This target is a winged helix-turn-helix transcriptional regulator from the archaeon Ignisphaera aggregans; the sequence may be one domain of it. Proteins of this family typically bind DNA.

Target sequence: MGVGSKRLLKLLSNVGTEFSFNDLLNISGLSSSTLRKYVKELVGMGYIVEKNGRYVISEKAKLVLEGEKLGHKIVSRDAAYLFTDEKGLPLPLVIDSVEKLYIAVRYGFVSSEIVIEHITRGYLTKWLSEVLGAHILAKHISNTKNIEEILKILEEYIGYHVQTTR

The binder is a 76-residue minibinder.

Starting design: DDDDDDDDDFESLLELLGIEPEKQELPEEYKEALEKGKKRFLKAAKKAKKFIKKYPGDPFSKQLLEALKEYAKSFQ

In silico complex, binder last:
Amino acid sequence: MGVGSKRLLKLLSNVGTEFSFNDLLNISGLSSSTLRKYVKELVGMGYIVEKNGRYVISEKAKLVLEGEKLGHKIVSRDAAYLFTDEKGLPLPLVIDSVEKLYIAVRYGFVSSEIVIEHITRGYLTKWLSEVLGAHILAKHISNTKNIEEILKILEEYIGYHVQTTR
Amino acid sequence: DDDDDDDDDFESLLELLGIEPEKQELPEEYKEALEKGKKRFLKAAKKAKKFIKKYPGDPFSKQLLEALKEYAKSFQ
């Protein structure tokens, strides 16, 4: 995504959930041709959706914008999330941020089965929303039981770009 | 993906990460769960080390190394 398109995306936090091309023209100060280019890029990337001649901010954009604020937030060790093993004993993992959560899941420091169980029981999503304040992330995570989708959601949230094999 | 830990035990990983080992007395039933957790940790750490070695200049490699250190400290 180009620098201009990223700046337009961030501006969307100031225009509400639905808007027109003219609304964007008025607030951006861009020429019509430049704005059309950036709007086309945001639509093509799924950050806004064209609907009946207007645009709606997507859930993907809401996730990324929340991630800009909270994707690198670190909570105190006393507030860190605690996975438990099959015997109910705490795993010795310091999950004090979304980045730490991503790494733990991505590399298998915690099993996929435990991750899905903690989401299904509401433990992880409650921590995300109530401790970290990550309400949009918690919503997206709670709607899936697919570990690959969870990893993709976390990657978008923290701004990590998967450019190579990993 | 193998359970091969011939050269990469937990204490060797701590030394590589610059972390002083800390020994604690635990009930016998907890020792088995701790050792299984250490094996899972070492297997995951091997995958993380492969990424760091392949992409040493990548900003994610630095974040991954920091997480590895924090997780290793949590075992103590």

The site combines a target helix, with Glu99, Lys100, Ile103 and Tyr107 along it, and nearby loops: Asp85 to Asp96, Gly108 to Ser111, and Tyr160 to Arg166. It is largely greasy and aromatic, with charges at its edges. The binder meets it with its second and third helices. Structures and binding effects here are all computed, none is measured, and any of them may be wrong.

### Variant 1: Leu64→Phe

The mutation is Leu64→Phe, on helix 3 of the binder. The predicted effect is strongly negative, and the working design stays as it is. Leu64 sits against target Ile103 and Tyr107. With Phe64 the model no longer settles on a reliable placement, so there are no new contacts to interpret. The larger ring may be too bulky for this spot.

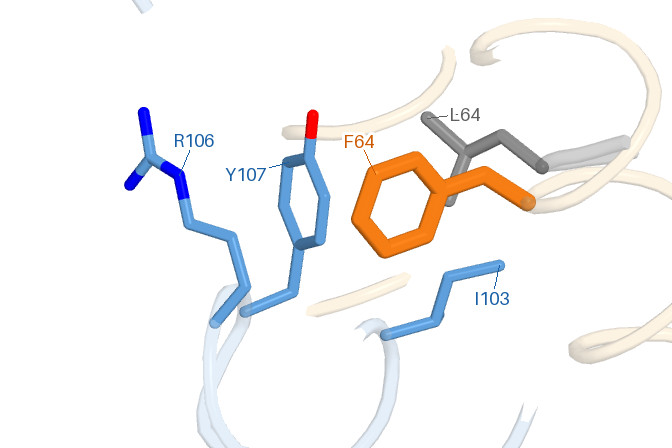
Leu64→Phe laid onto the earlier design's pose, with the old side chain in gray, the new one in orange, and target Ile103, Arg106 and Tyr107 in blue. Here and below, any dashes link polar atoms that lie close in one sampled model; the text counts only contacts that most of the models share.

### Variant 2: Gln63→Leu

Next to that position on helix 3, the mutation is Gln63→Leu. This variant is predicted to bind more tightly and becomes the working design. Gln63 hydrogen-bonds to target Glu99; Leu63 gives that up and instead lies against Glu99 and Ile103. A likely reason is that a greasy side chain suits Ile103 better than a polar one.

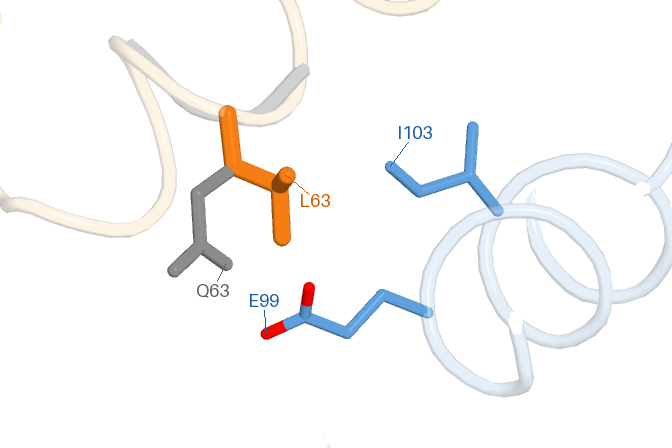
Gln63→Leu beside target Glu99 and Ile103.

### Variant 3: Ala67→Tyr

The mutation is Ala67→Tyr, also on helix 3. It is predicted to bind more weakly, so it is not kept. Ala67 touches target Lys100 and Ile103. Tyr67 keeps both and adds Phe109, while binder Ser74 gains a hydrogen bond to the backbone of Pro92. However, binder Tyr71 loses its contacts with Ile95 and Lys100. The bulk of Tyr67 probably disturbs its neighbor.

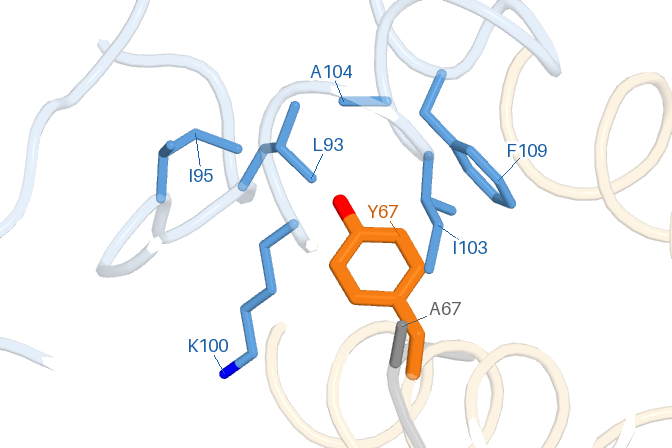
Ala67→Tyr, with target Lys100, Ile103 and Phe109 among the residues drawn.

### Variant 4: Ala48→Tyr

On helix 2, the mutation is Ala48→Tyr. The predicted effect is negative, and by a wide margin; the working design is unchanged. Ala48 rests against target Tyr107, but Tyr48 finds no lasting contact with the target. Arg40 also loses its contacts with Gly108, Phe109 and Ser111. Phe60 gains Ile158 and Tyr71 gains Pro92, which evidently does not compensate. Tyr48 is probably too large for the space Ala48 fills.

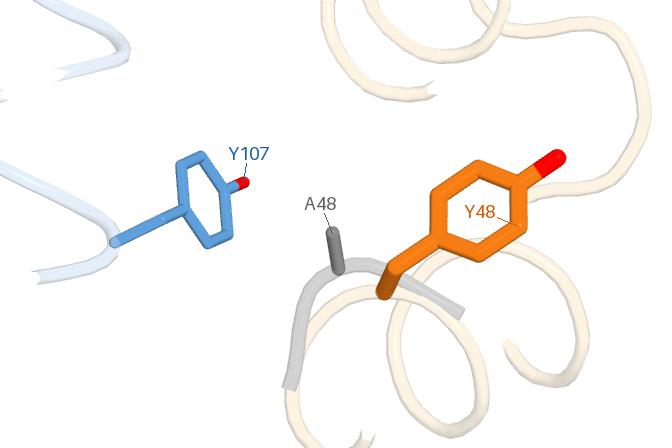
Ala48→Tyr beside target Tyr107.

### Variant 5: Phe51→Leu/Tyr71→His

Two mutations come together: Phe51→Leu on helix 2 and Tyr71→His on helix 3. The pair is predicted to bind more weakly and is set aside. Phe51 only grazes target Tyr107 and Tyr160, whereas Leu51 sits against Tyr107. His71 keeps Leu93 and Phe109 and gains Val94, including a hydrogen bond to its backbone, but loses Ile95, Lys100 and Ala104. Lys47 and Ala48 also lose Tyr107. The smaller, more polar His71 may cover this greasy patch less well, though the pair does not show which mutation does the harm.

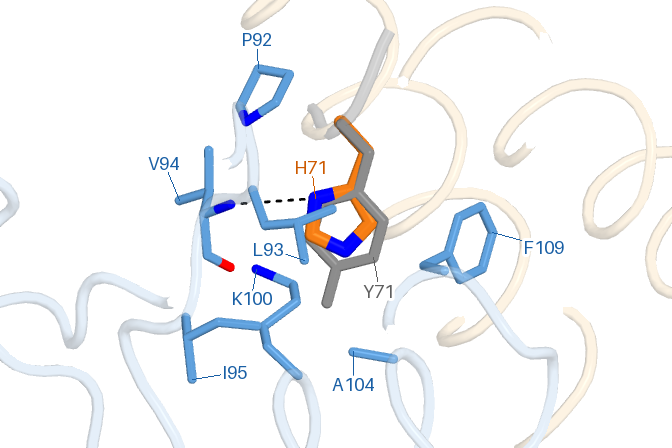
Tyr71→His, with target Leu93, Val94, Lys100 and Phe109 among the residues drawn.

### Variant 6: Arg40→Asn/Ala67→Glu

This variant joins Arg40→Asn on helix 2 to Ala67→Glu on helix 3. Its predicted effect is negative, and the working design stands. Arg40 reaches target Phe109 and Ser111 and hydrogen-bonds to the backbone of Gly108. Asn40 keeps only hydrogen bonds, to the backbone of Gly108 and Phe109. Glu67 gains a salt bridge with Lys100, yet Tyr71 again loses Ile95 and Lys100. The shorter Asn40 probably covers less of the loop; how the loss divides between the two mutations is unknown.

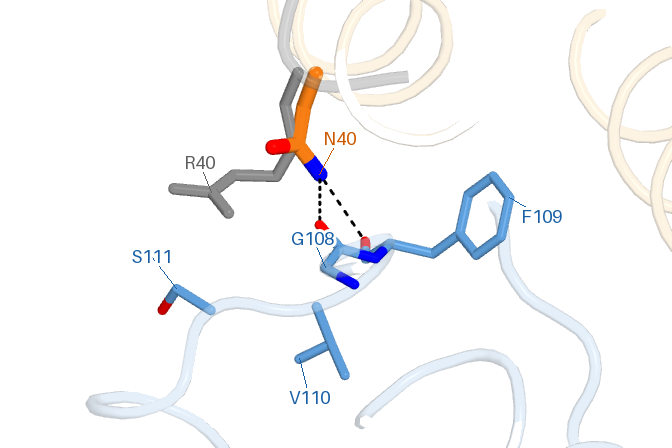
Arg40→Asn beside target Gly108, Phe109, Val110 and Ser111.

### Variant 7: Glu22→Lys/Phe51→Tyr

The mutations are Glu22→Lys, in a binder loop, and Phe51→Tyr, on helix 2. Together they are predicted to bind more tightly, and both are carried into the working design. Residue 22 has no lasting target contact before or after. Tyr51 trades Phe51's glancing touches for contacts with Val162 and Gln163, plus a hydrogen bond to the backbone of Gln163. Tyr51 probably helps by being both aromatic and polar, but the pair leaves its share unproven.

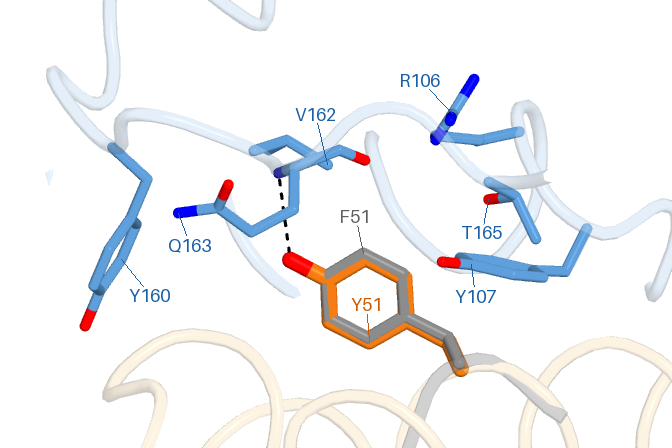
Phe51→Tyr, with target Tyr107, Tyr160, Val162 and Gln163 among the residues drawn.

### Variant 8: Lys36→Arg/Ala44→Ser

Both mutations, Lys36→Arg and Ala44→Ser, lie on helix 2. The predicted effect is neutral, and the working design remains. Lys36 forms a salt bridge with target Glu86; Arg36 pairs with Asp85 instead but comes close to Lys87, which has the same charge. Ser44 adds hydrogen bonds to the backbone of Tyr107, Gly108 and Phe109, and Arg40 gains a salt bridge with Glu86. The contacts do not explain why these additions bring no predicted benefit.

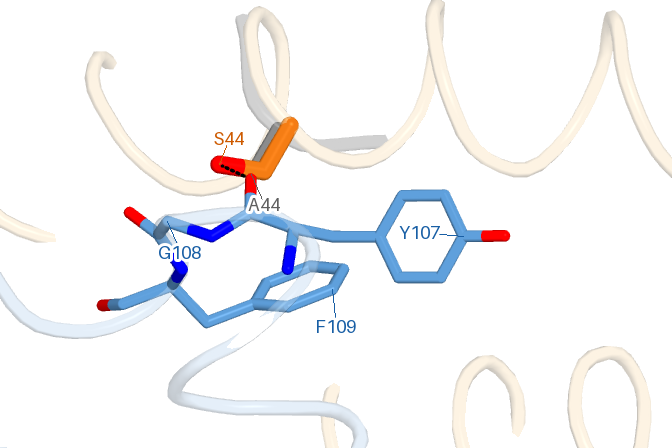
Ala44→Ser beside target Tyr107, Gly108 and Phe109.

### Variant 9: Leu63→Gln/Glu70→Lys

On helix 3, Leu63→Gln restores the starting residue, and Glu70→Lys reverses a charge. The pair is predicted to bind far more weakly and is rejected. Leu63 touches target Glu99, Ile103 and Tyr160; Gln63 keeps only Tyr160. Glu70 forms a salt bridge with Arg77 and lies against Lys100. Lys70 finds a new partner in Asp96 but sits near the like-charged Lys100. That repulsion may add to the loss of greasy contact, though the two effects cannot be separated.

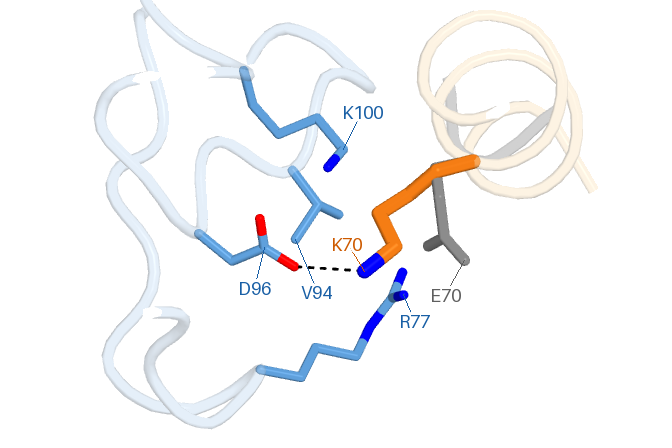
Glu70→Lys beside target Arg77, Val94, Asp96 and Lys100.

### Variant 10: Ser74→Gly

The mutation is Ser74→Gly, near the end of helix 3. It is predicted to bind about as well as the working design, which is kept. Ser74 rests against target Pro92, and Gly74 hardly reaches it. That small contact seems to matter little.

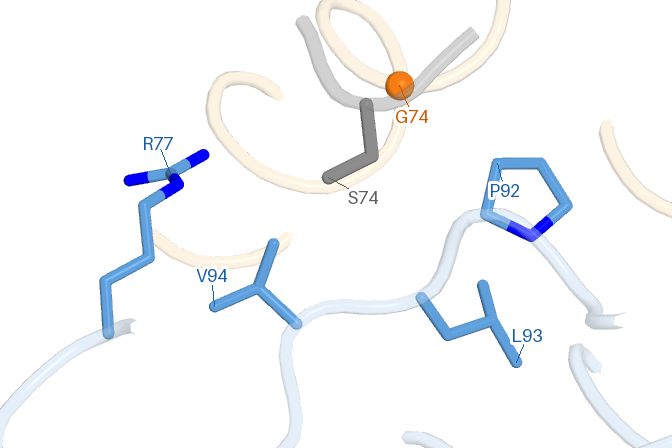
Ser74→Gly beside target Arg77, Pro92, Leu93 and Val94.

### Variant 11: Tyr71→Val

Tyr71→Val, on helix 3, is made alone. No real change in binding is predicted, and Tyr71 stays. Val71 keeps target Leu93 and Phe109 and gains Pro92, but loses Ile95, Lys100 and Ala104. Elsewhere, Glu70 gains a hydrogen bond to the backbone of Val94, while Tyr30, Tyr51 and Phe75 each lose a contact. Val71 is smaller but still greasy, which may be why the patch tolerates it.

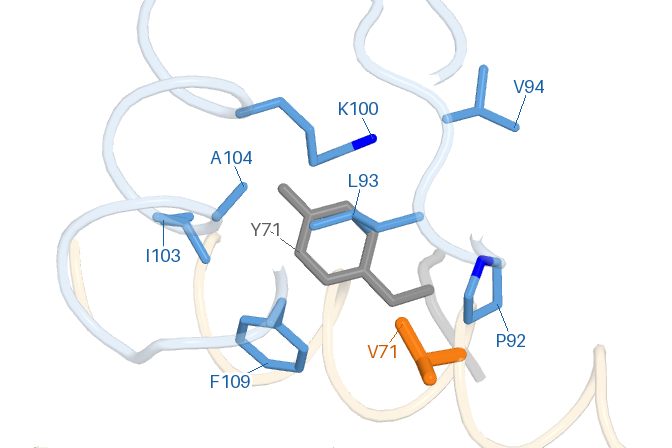
Tyr71→Val, with target Pro92, Leu93, Lys100 and Phe109 among the residues drawn.

### Variant 12: Ala44→Gly

The mutation is Ala44→Gly, on helix 2. The predicted effect is positive, and Gly44 enters the working design. Ala44 touches target Gly108 and Phe109; Gly44 itself makes only slight contact with Tyr107 and Phe109. The gains lie elsewhere: Arg40 reaches Gly108 and Val110, and Phe75 reaches Leu93. Removing the side chain may let the surroundings fit more closely.

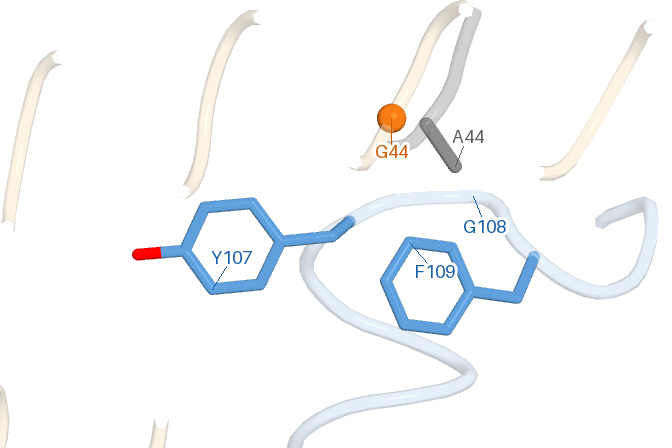
Ala44→Gly beside target Tyr107, Gly108 and Phe109.

### Variant 13: Asp5→Glu

In the binder's leading loop, the mutation is Asp5→Glu. The predicted effect is neutral, so the working design is retained. Neither residue has a lasting target contact, and the negative charge is unchanged. Tyr55 loses a hydrogen bond to the backbone of Thr164, with no visible link to residue 5.

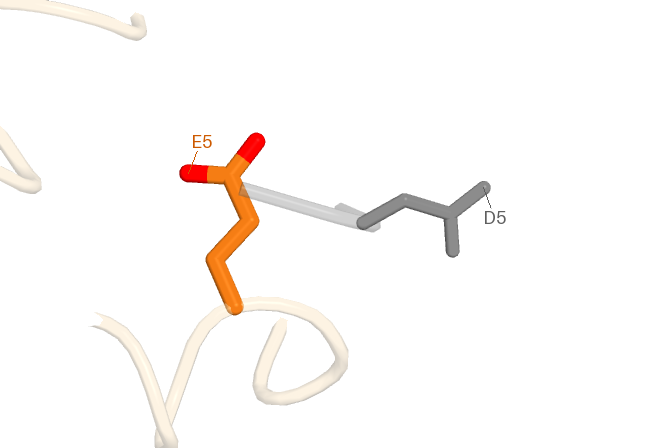
Asp5→Glu, with the old binder laid onto the new pose and no target residue close enough to be drawn.

### Variant 14: Tyr71→Phe

This mutation, Tyr71→Phe, removes only a hydroxyl group. Predicted binding is essentially level, and the working design holds. Phe71 keeps target Leu93, Ile95, Lys100 and Phe109 but loses the hydrogen bond to the backbone of Lys100; Ser74 also loses Pro92. That hydrogen bond appears to add little.

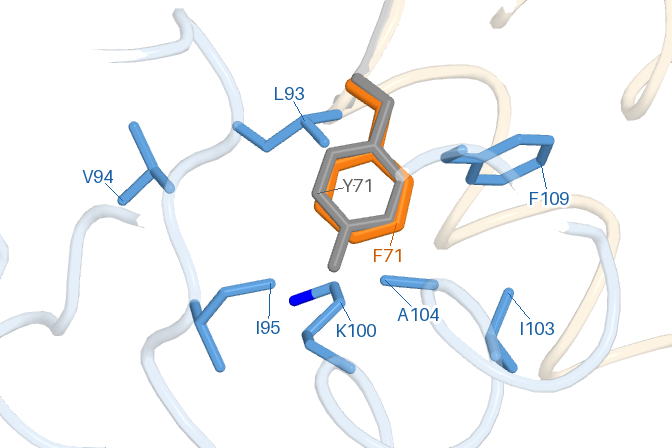
Tyr71→Phe, with target Leu93, Ile95, Lys100 and Phe109 among the residues drawn.

### Variant 15: Arg40→Gln/Tyr71→Phe

Here Tyr71→Phe returns alongside Arg40→Gln. Once more there is no clear predicted change, and neither mutation is adopted. Arg40 spans target Gly108, Phe109, Val110 and Ser111. Gln40 keeps Phe109 and hydrogen-bonds to the backbone of Gly108, but gives up the other two. Phe71 keeps its greasy contacts and adds Ala104. Gln40, longer than Asn, may retain enough of the loop contact.

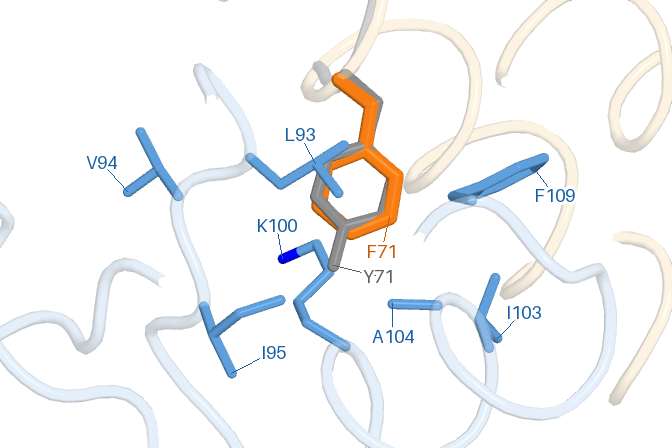
Tyr71→Phe in the variant that also carries Arg40→Gln, with target Leu93, Ile95, Lys100 and Ala104 among the residues drawn.

### Variant 16: Ala33→Thr/Leu34→His

Two neighbors on helix 2 change: Ala33→Thr and Leu34→His. The pair is predicted to bind more tightly and becomes the working design. Ala33 and Leu34 make only slight contact with the target. Thr33 hydrogen-bonds to Asp85 and also touches Leu89, while His34 rests against Pro92, though Ser74 loses that proline. Thr33 probably helps by offering a polar group to a charged residue, but the gain belongs to the pair.

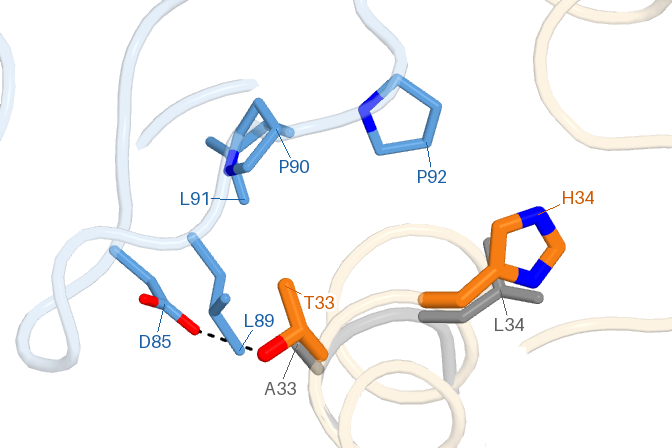
Ala33→Thr and Leu34→His, with target Asp85, Leu89 and Pro92 among the residues drawn.

### The final design

The last working design is the overall best, and is predicted to bind far more tightly than the start. It carries Glu22→Lys, Ala33→Thr, Leu34→His, Ala44→Gly, Phe51→Tyr and Gln63→Leu.

Final design: DDDDDDDDDFESLLELLGIEPKKQELPEEYKETHEKGKKRFLKGAKKAKKYIKKYPGDPFSKLLLEALKEYAKSFQ

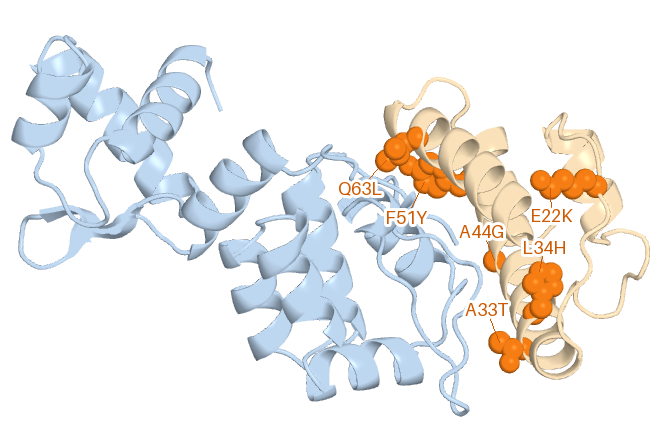
The whole final complex, with the target in pale blue, the binder in pale orange, and the side chains that differ from the start as orange spheres.

### What this target wants from a binder

The predictions favor a greasy core on helix 3, facing target Ile103, Tyr107 and Phe109. Leu63 is preferred to Gln, clearly when changed alone. Leu64 should not grow to Phe. Position 71 accepts Tyr, Phe or Val; His appears only in a losing pair, so its own effect is uncertain.

Where the helices run close to the target, small residues are favored. Ala48 and Ala67 both lose to Tyr, and Glu67 fares poorly alongside Asn40. At position 44, Gly is preferred to Ala, while Ser, tested with another mutation, brings no gain.

Around the edges, polar groups seem useful when they meet a partner. Tyr51 by Gln163 and Thr33 by Asp85 both arrive in winning pairs, so their individual credit is open. A long side chain at position 40 seems the safer choice for the Gly108 to Ser111 loop. Keeping Glu70 near Lys100 is prudent, since Lys70 appears only in a badly losing pair. Above all, the predictions advise against adding bulk where a small side chain already fits, and against counting a new contact as a gain without checking what its neighbors lose.